The target is a Bet v I/Major latex protein domain-containing protein from Mesangiospermae.

Target sequence: MKGQLSHELEVNVPAGQAWELYGTIKLVKLVEKEYDTVEEIEVVEGDGGVGTILHIKFKPGTPGFAGYKEKFIEIDNEKRVRVTDVVEGGYLDVGFTLFRVIFEIIEKGSDSCIIKSTIEYELREEAAANASFVSIDTVAKIAEISKNYLLNNRD

Starting minibinder sequence: MEEFIASLESLASLIEYTINSPDDDSTKRRRFLTIIRFLMIRFAEQGDKEMYEKLKKLYDEAEKDPEFDREAARKLYREIKEKIEKLKQ

Modelled complex:
Amino acid sequence: MKGQLSHELEVNVPAGQAWELYGTIKLVKLVEKEYDTVEEIEVVEGDGGVGTILHIKFKPGTPGFAGYKEKFIEIDNEKRVRVTDVVEGGYLDVGFTLFRVIFEIIEKGSDSCIIKSTIEYELREEAAANASFVSIDTVAKIAEISKNYLLNNRD
Amino acid sequence: MEEFIASLESLASLIEYTINSPDDDSTKRRRFLTIIRFLMIRFAEQGDKEMYEKLKKLYDEAEKDPEFDREAARKLYREIKEKIEKLKQ
């Protein structure tokens, strides 16, 4: 069983500035600081490039996952695309065989862009009902946090 | 209701898979803890406070145990299957 969700948010900053955030470790540091249910994001391996492994840890009492590990699979600076897969725990513990987040910065004009966030997922057939645990809300909230950061740090 | 029952069936199936899988015990323990947390979400959404509190107590006990408790997992599996059968009546 396969599924996909996406979210788009328009931001009045140049695409390059948004990509400096989304295409580097800077997004990870911003999420760690500003995302309310996140306790810590540990860099387990790597330097922010492809192959980087993160351990996302949630605050005690947060519903759902206590944490999980994800890996940067692709960073394409020309297309402004970053792909991250869950590689340990999280959705993989509840019957998912793929959980992939794709971030894309789409230039709209010289002073504006779109933050597009896509979740692609696959489930074992006996776990198909667990598709209802997938929500766009996490990546949408990351986009809102990022928009606020970018707008407050324009030049 | 049909979505709730289907979710319980999926989570129960994952408990059974976890018990019987070839994975190491640390992996089985992590999955069991995660499945309990997701059962808690589903019963909270249904307003079933009794089941929620039972699951929370089980989670707290299992989190303190560094090993995978197969008997606790089998017991939870049976309890969820019984709950499903009552809901289908």
């Amino acid at each position: 069983m396969k599924g996909q969700l996406s979210h788009e948010l328009e931001v009045n900053v140049p695409a390059g500035q948004a990509w400096e955030l989304y295409g580097t470790i800077k997004l990870v540091k911003l999420v760690e600081k500003e995302y309310d249910t996140v306790e810590e994001i540990e860099v387990v391996e790597g330097d922010g490039g492809v192959g980087t492994i993160l351990h996302i840890k949630f605050k005690p009492g947060t519903p759902g996952f206590a944490g999980y590990k994800e890996k940067f699979i692709e960073i394409d600076n020309e297309k402004r695309v970053r792909v991250t897969d869950v590689v340990e725990g999280g959705y993989l513990d509840v019957g998912f065989t793929l959980f992939r987040v794709i971030f894309e910065i789409i230039e709209k004009g010289s002073d504006s862009c779109i933050i597009k966030s896509t979740i692609e997922y696959e489930l074992r057939e006996e776990a198909a009902a667990n598709a209802s645990f997938v929500s766009i809300d996490t990546v949408a909230k990351i986009a809102e946090i990022s928009k606020n950061y970018l707008l407050n740090n324009r030049d | 209701m049909e979505e709730f029952i289907a979710s319980l069936e999926s989570l129960a199936s994952l408990i059974e898979y976890t018990i019987n899988s070839p994975d190491d015990d640390s992996t089985k323990r992590r999955r069991f803890l995660t499945i309990i947390r997701f059962l808690m979400i589903r019963f909270a959404e249904q307003g079933d406070k009794e089941m929620y509190e039972k699951l929370k107590k089980l989670y707290d006990e299992a989190e303190k145990d560094p090993e995978f408790d197969r008997e606790a997992a089998r017991k939870l599996y049976r309890e969820i299957k019984e709950k499903i059968e009552k809901l289908k009546q």

All structures here are predicted, and every binding outcome is computed from their interfaces rather than measured.

The first mutant, R30W+F38M+R42K, changes the binder's second helix. R30 forms a salt bridge with target D93 and packs against G89, F38 rests on target G64, F65, V94 and F133, and R42 hydrogen-bonds to target S132 while touching F133. Predicted affinity is far lower than for the starting design, which remains the running best. The mutant cannot be placed on the target with confidence. Losing the charge pair with D93 is a plausible cause, though the three mutations cannot be separated.

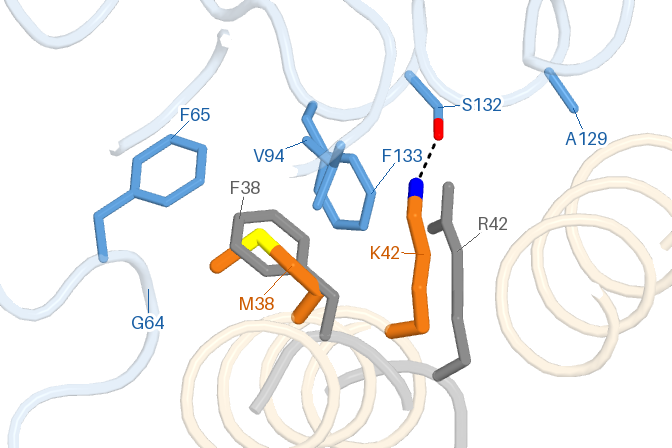
F38M and R42K near target F65, V94, S132 and F133, with old side chains in gray, new ones in orange and target residues in blue. Only one of the repeated predictions is pictured each time, with dashes for its possible hydrogen bonds; only those that persist from model to model count as bonds in the text.

Y17R replaces a tyrosine in the first helix that leans on target R124. The mutation is predicted to boost binding and becomes the running best. R17 still packs against R124 and adds a salt bridge to target E126, which binder S13 now touches too. The new charge pair probably outweighs the cost of bringing two arginines close together.

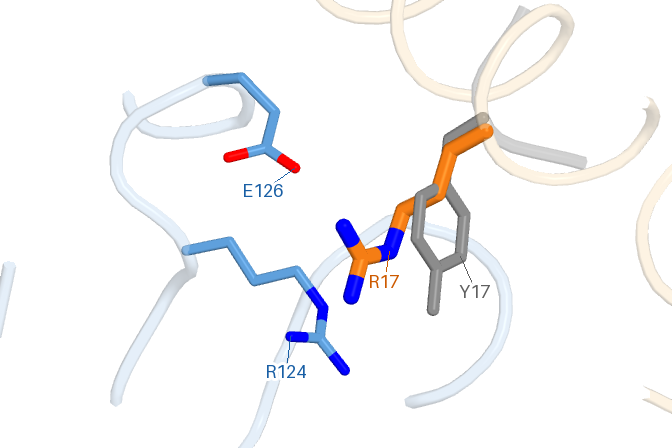
Y17R with target R124 and E126.

R37A+F38W+R42M alters F38 and R42 along with R37, a second-helix residue that hydrogen-bonds to the backbone of target T62 and G64 and packs against G64 and A66. Predicted affinity is much lower, and the mutant is dropped. A37 touches only G64, M42 keeps target F133 but loses the bond to S132, and W38 reaches target Y91 while leaving G64. Binder S7 and S10 gain hydrogen bonds to target A129 and N130, respectively, but these apparently cannot make up for the arginines' lost bonds or any crowding by tryptophan.

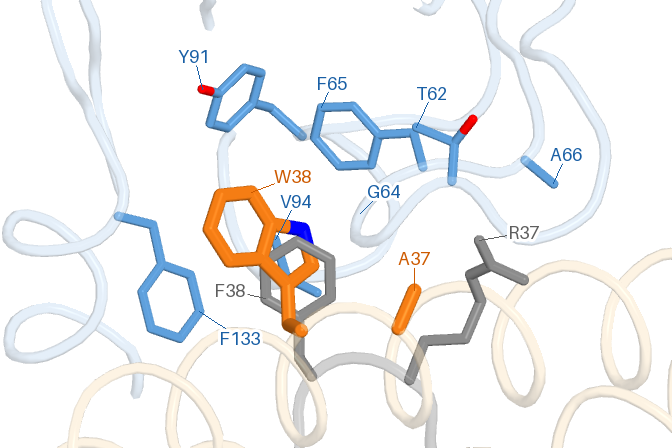
F38W and R37A with target T62, G64, F65, Y91, V94 and F133.

R17H+I35V changes the arginine paired with target E126 and a second-helix isoleucine that only grazes target D93. Predicted affinity is lower, so Y17R alone stays the running best. V35 is as marginal as the isoleucine was, while H17 makes no lasting contact and binder S13 lets go of E126. Histidine, shorter and mostly uncharged, is the likelier cause.

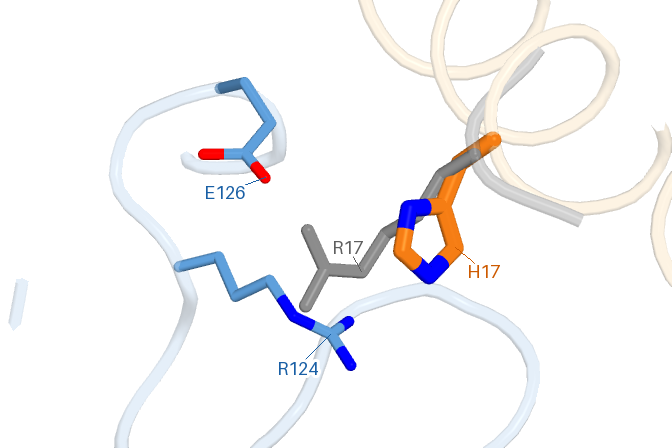
R17H with target R124 and E126.

In R17K+F38Y, the mutated residues are the arginine beside target R124 and E126 and the phenylalanine lying on target F65, V94 and F133. The pair is predicted to diminish binding and is set aside. K17 preserves the salt bridge but no longer packs on R124, and Y38 touches the same residues as phenylalanine. The cost may come from losing arginine's flat packing surface, from putting a hydroxyl in a hydrophobic patch, or from both.

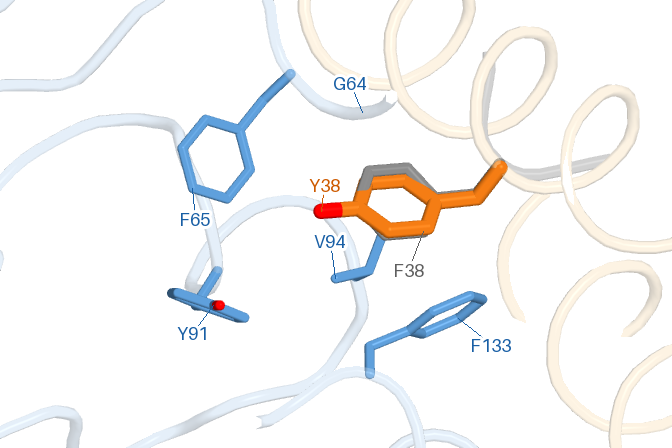
F38Y with target G64, F65, Y91, V94 and F133.

S10T+R17K+R30S changes the arginines paired with target E126 and D93, plus S10 in the first helix, which hydrogen-bonds to the backbone of target E126 and touches A127. Predicted affinity is far lower, and the running best stands. T10 keeps the serine's contacts, but K17 now sits near target R124 without pairing with E126, and S30 hardly reaches D93. The loss of both salt bridges probably explains much of the drop.

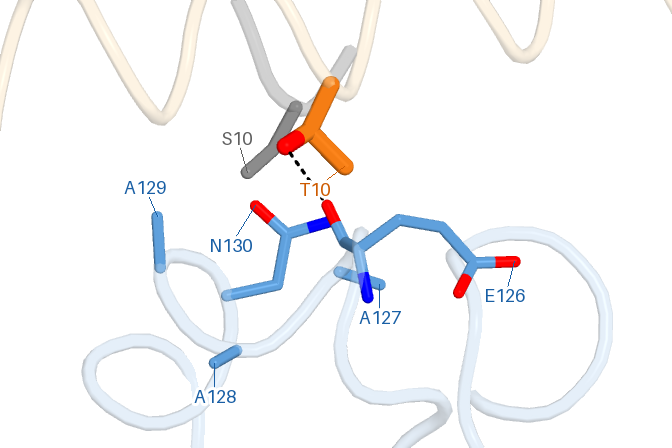
S10T with target E126, A127, A128, A129 and N130.

E82A removes a charge from the fourth helix, where the glutamate has no steady contact with the target. Predicted affinity is essentially unchanged, and the mutation is not kept. The alanine makes no contact either, as expected away from the interface.

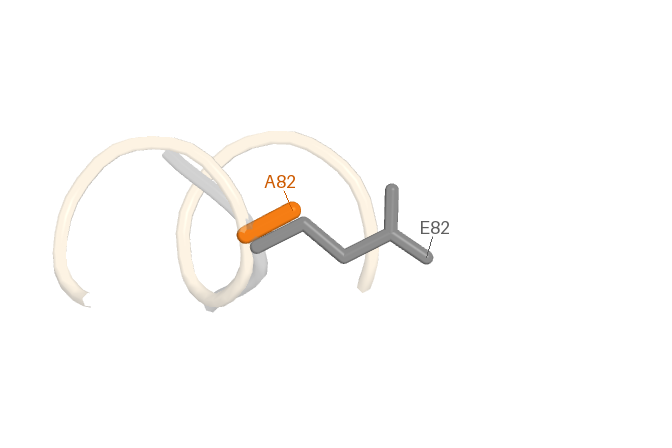
E82A, with no target residue close enough to draw.

A6E+I35P+R37Y involves A6 in the first helix, which brushes target A129, I35 at the edge of target D93, and R37 with its bonds to the backbone of target T62 and G64. The combination is predicted to diminish binding sharply and is discarded. No reliable bound arrangement emerges. Proline may disrupt the second helix, and tyrosine is unlikely to reproduce arginine's hydrogen bonding, but neither effect is tested alone.

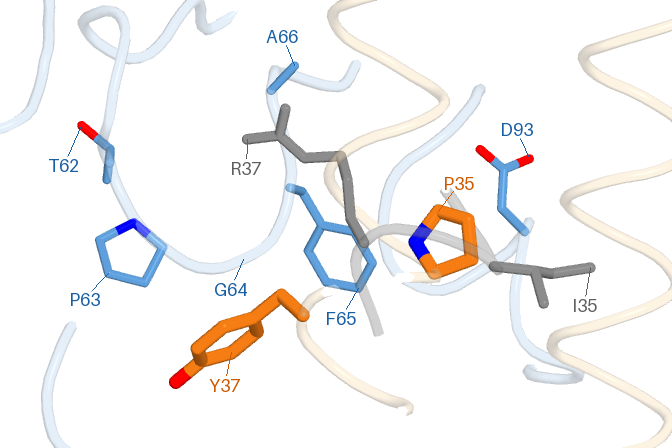
R37Y and I35P with target T62, P63, G64, F65, A66 and D93.

S13A+F38L replaces the first-helix serine touching target E126 and the phenylalanine on target G64, F65, V94 and F133. Predicted affinity is higher, and both mutations join Y17R in the running best. A13 makes no steady contact, while L38 keeps F65, V94 and F133. Binder T34 now packs on V94 and binder I41 on G64 and F133, although binder R31 loses a salt bridge to target D93. The smaller leucine may let the helix settle closer, and alanine may stabilize its own helix, so the credit belongs to the pair.

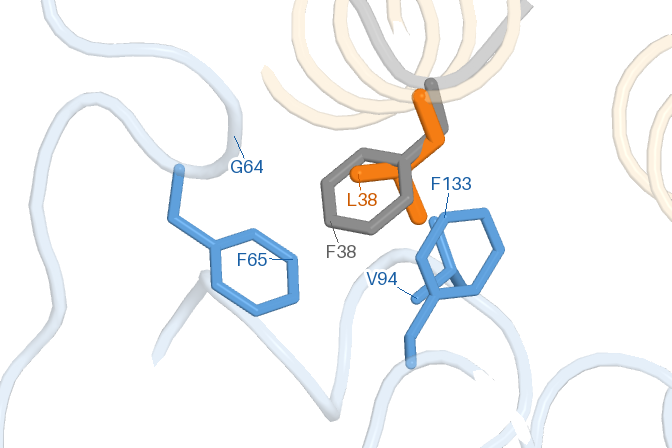
F38L with target G64, F65, V94 and F133.

P22N+R70E changes a binder loop residue and one in the fourth helix, neither in steady contact with the target. Predicted affinity is about the same, and the running best is retained. Both new residues stay clear of the target. Binder R31 regains its salt bridge to target D93 and binder T34 slips off target V94, with no evident net effect.

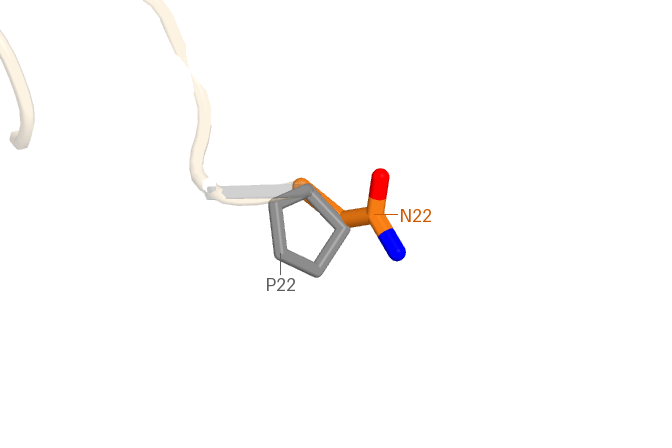
P22N, with no target residue near enough to show.

S10T+R17H changes the serine bonded to the backbone of target E126 and the arginine paired with that residue's side chain. It is predicted to diminish binding and is not carried forward. T10 still touches target A127 but loses the hydrogen bond, and H17 merely grazes target R124. A weaker hold on E126 is the likely reason. Threonine kept that bond in S10T+R17K+R30S, so it does not necessarily break it.

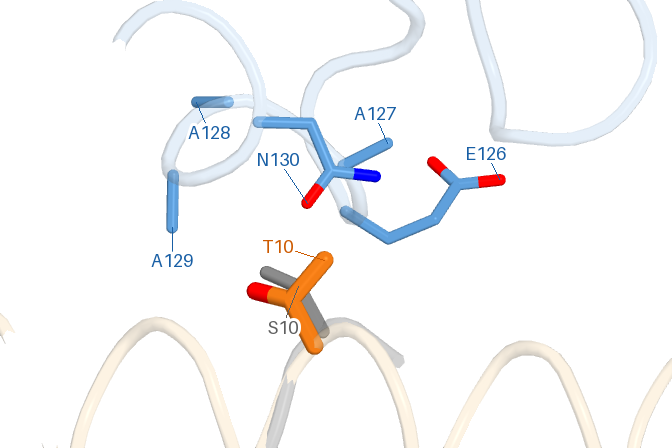
S10T beside target E126, A127 and N130.

K64A shortens a lysine in the binder's third helix that makes no lasting contact with the target. Predicted affinity holds level, and the running best keeps its lysine. The alanine is also out of contact, so this charge seems to matter little at the interface.

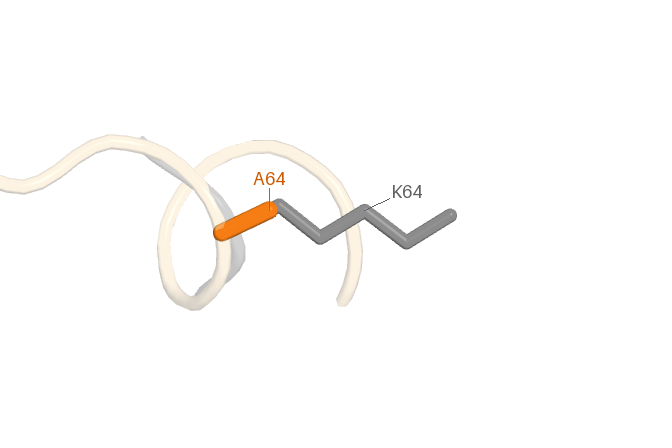
K64A, with no target residue within drawing distance.

D24S changes a residue in the loop between the binder's first two helices, again with no steady target contact. The mutation is predicted to leave binding about where it was and is not adopted. Serine gains no contact, which fits the neutral result.

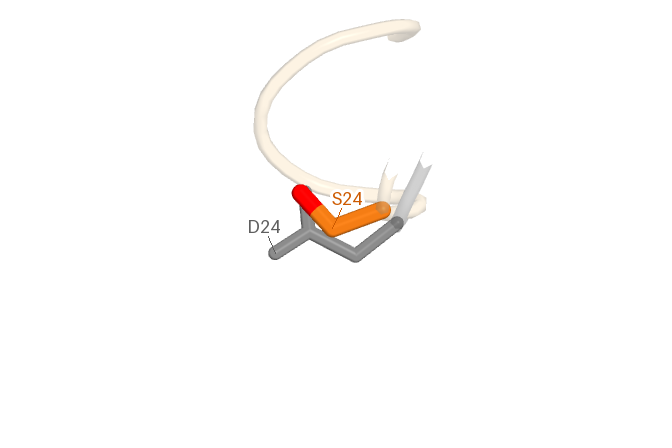
D24S, with no target residue close enough to appear.

R30V replaces the arginine that packs against target G89 and forms a salt bridge with D93. This single mutation is predicted to diminish binding greatly and is rejected. The model no longer finds a dependable way to dock the binder. Valine has neither the reach nor the charge to pair with D93, which suggests that R30 is an anchor and agrees with the large drops in the mutants carrying R30W and R30S.

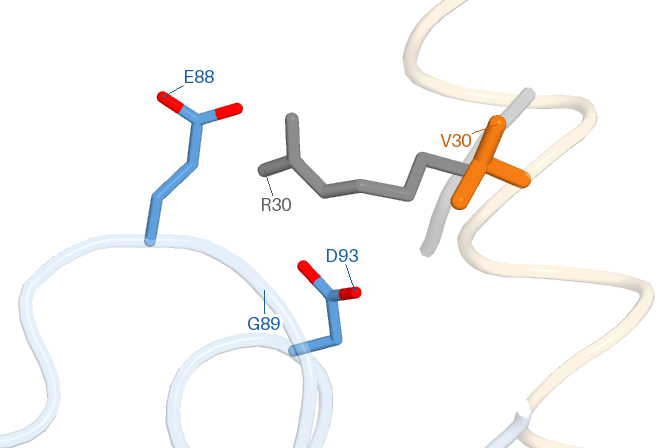
R30V with target E88, G89 and D93.

R31H+R42K+Y59I changes R31, a second-helix residue lying against target D93, R42 at target S132 and F133, and Y59 in the third helix, which skims target A66. Predicted affinity is far lower, leaving the running best in place. H31 hydrogen-bonds to D93, K42 keeps the arginine's contacts and I59 loses touch, none of which explains so large a fall. Elsewhere, however, binder R37 loses its backbone bonds to target T62 and G64, and binder R30 leaves target G89. The damage may therefore be indirect.

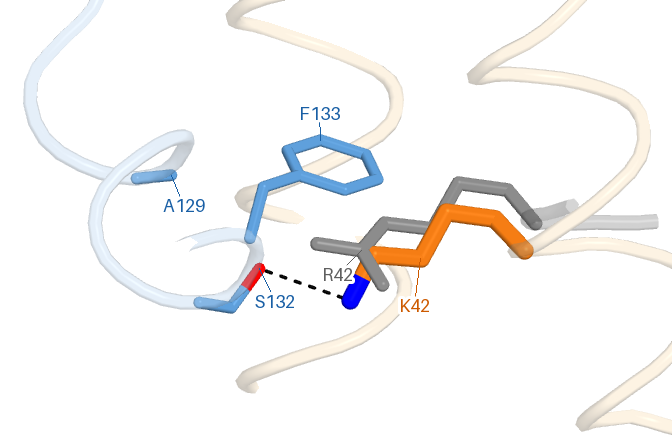
R42K with target A129, S132 and F133.

S7G+S26A+Q46A changes S7 in the first helix, which lightly touches target A129, N130 and F133, and two second-helix residues with no steady target contact. Predicted affinity is higher, and all three mutations enter the running best. G7 only brushes A129 and the alanines make no contact, but binder R42 gains a hydrogen bond to the backbone of A129. Removing the serine side chain may make room for this, and the alanines may steady the helix, though no mutation is isolated.

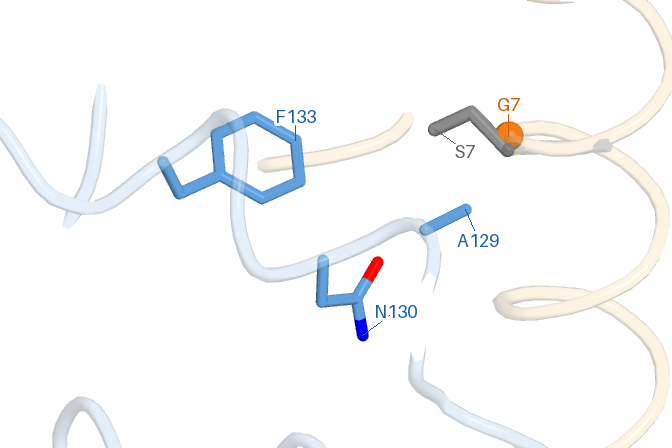
S7G with target A129, N130 and F133.

R17Q+L38N replaces the arginine paired with target E126 and the leucine on target F65, V94 and F133. The pair is predicted to diminish binding substantially and is not kept. Q17 hydrogen-bonds to target R124 and E126 but cannot form a salt bridge. N38 loses F65, while binder T34 and I41 lose V94 and F133, respectively. A polar amide in the hydrophobic patch and the missing charge probably both contribute.

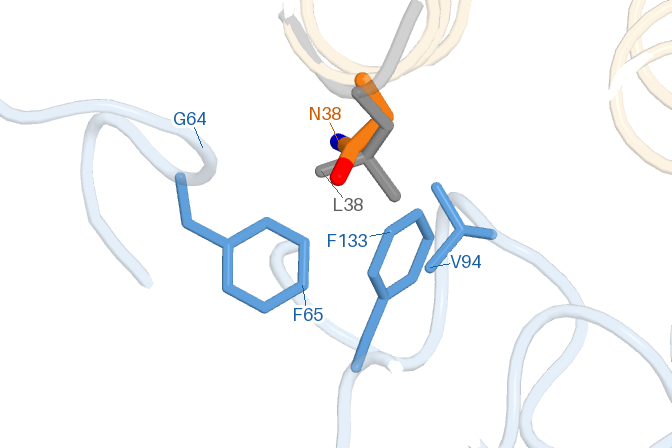
L38N with target G64, F65, V94 and F133.

The best design overall is S7G+S13A+Y17R+S26A+F38L+Q46A, with a confidently modelled interface and a predicted affinity far higher than that of the starting design.

Final sequence: MEEFIAGLESLAALIERTINSPDDDATKRRRFLTIIRLLMIRFAEAGDKEMYEKLKKLYDEAEKDPEFDREAARKLYREIKEKIEKLKQ

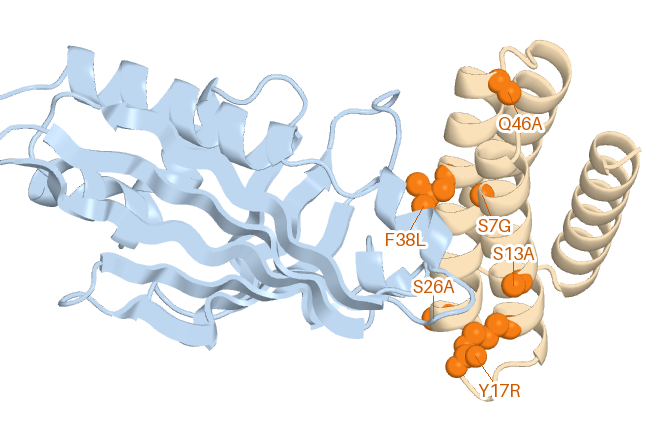
The final complex, with the target in pale blue, the binder in pale orange and side chains that differ from the start as orange spheres.

The predictions favor a binder that covers the target's hydrophobic F65, V94 and F133 and secures the surrounding loops with long, positively charged side chains. The clearest single-mutation evidence supports arginine at binder position 30, paired with target D93, and at 17, paired with target E126 and packed against R124. Mutants with histidine, lysine or glutamine at 17 all have lower predicted affinity, though each carries other changes.

Over the hydrophobic patch, the predictions favor a medium-sized nonpolar leucine at binder position 38, supported by L14, T34 and I41. Around it, they favor keeping binder R37 for the backbone of target T62 and G64, R42 for target S132 and the backbone of A129, R31 against target D93, and S10 for the backbone of target E126. Glycine at 7 and alanine at 13, 26 and 46 are favored only as parts of combinations.

The changes to avoid are removing the charge at 30 or 17 and, on less direct evidence, replacing R37, putting a polar or very bulky residue at 38, or placing proline within the second helix. Changes at binder positions 22, 24, 64, 70 and 82, away from the interface, make little predicted difference.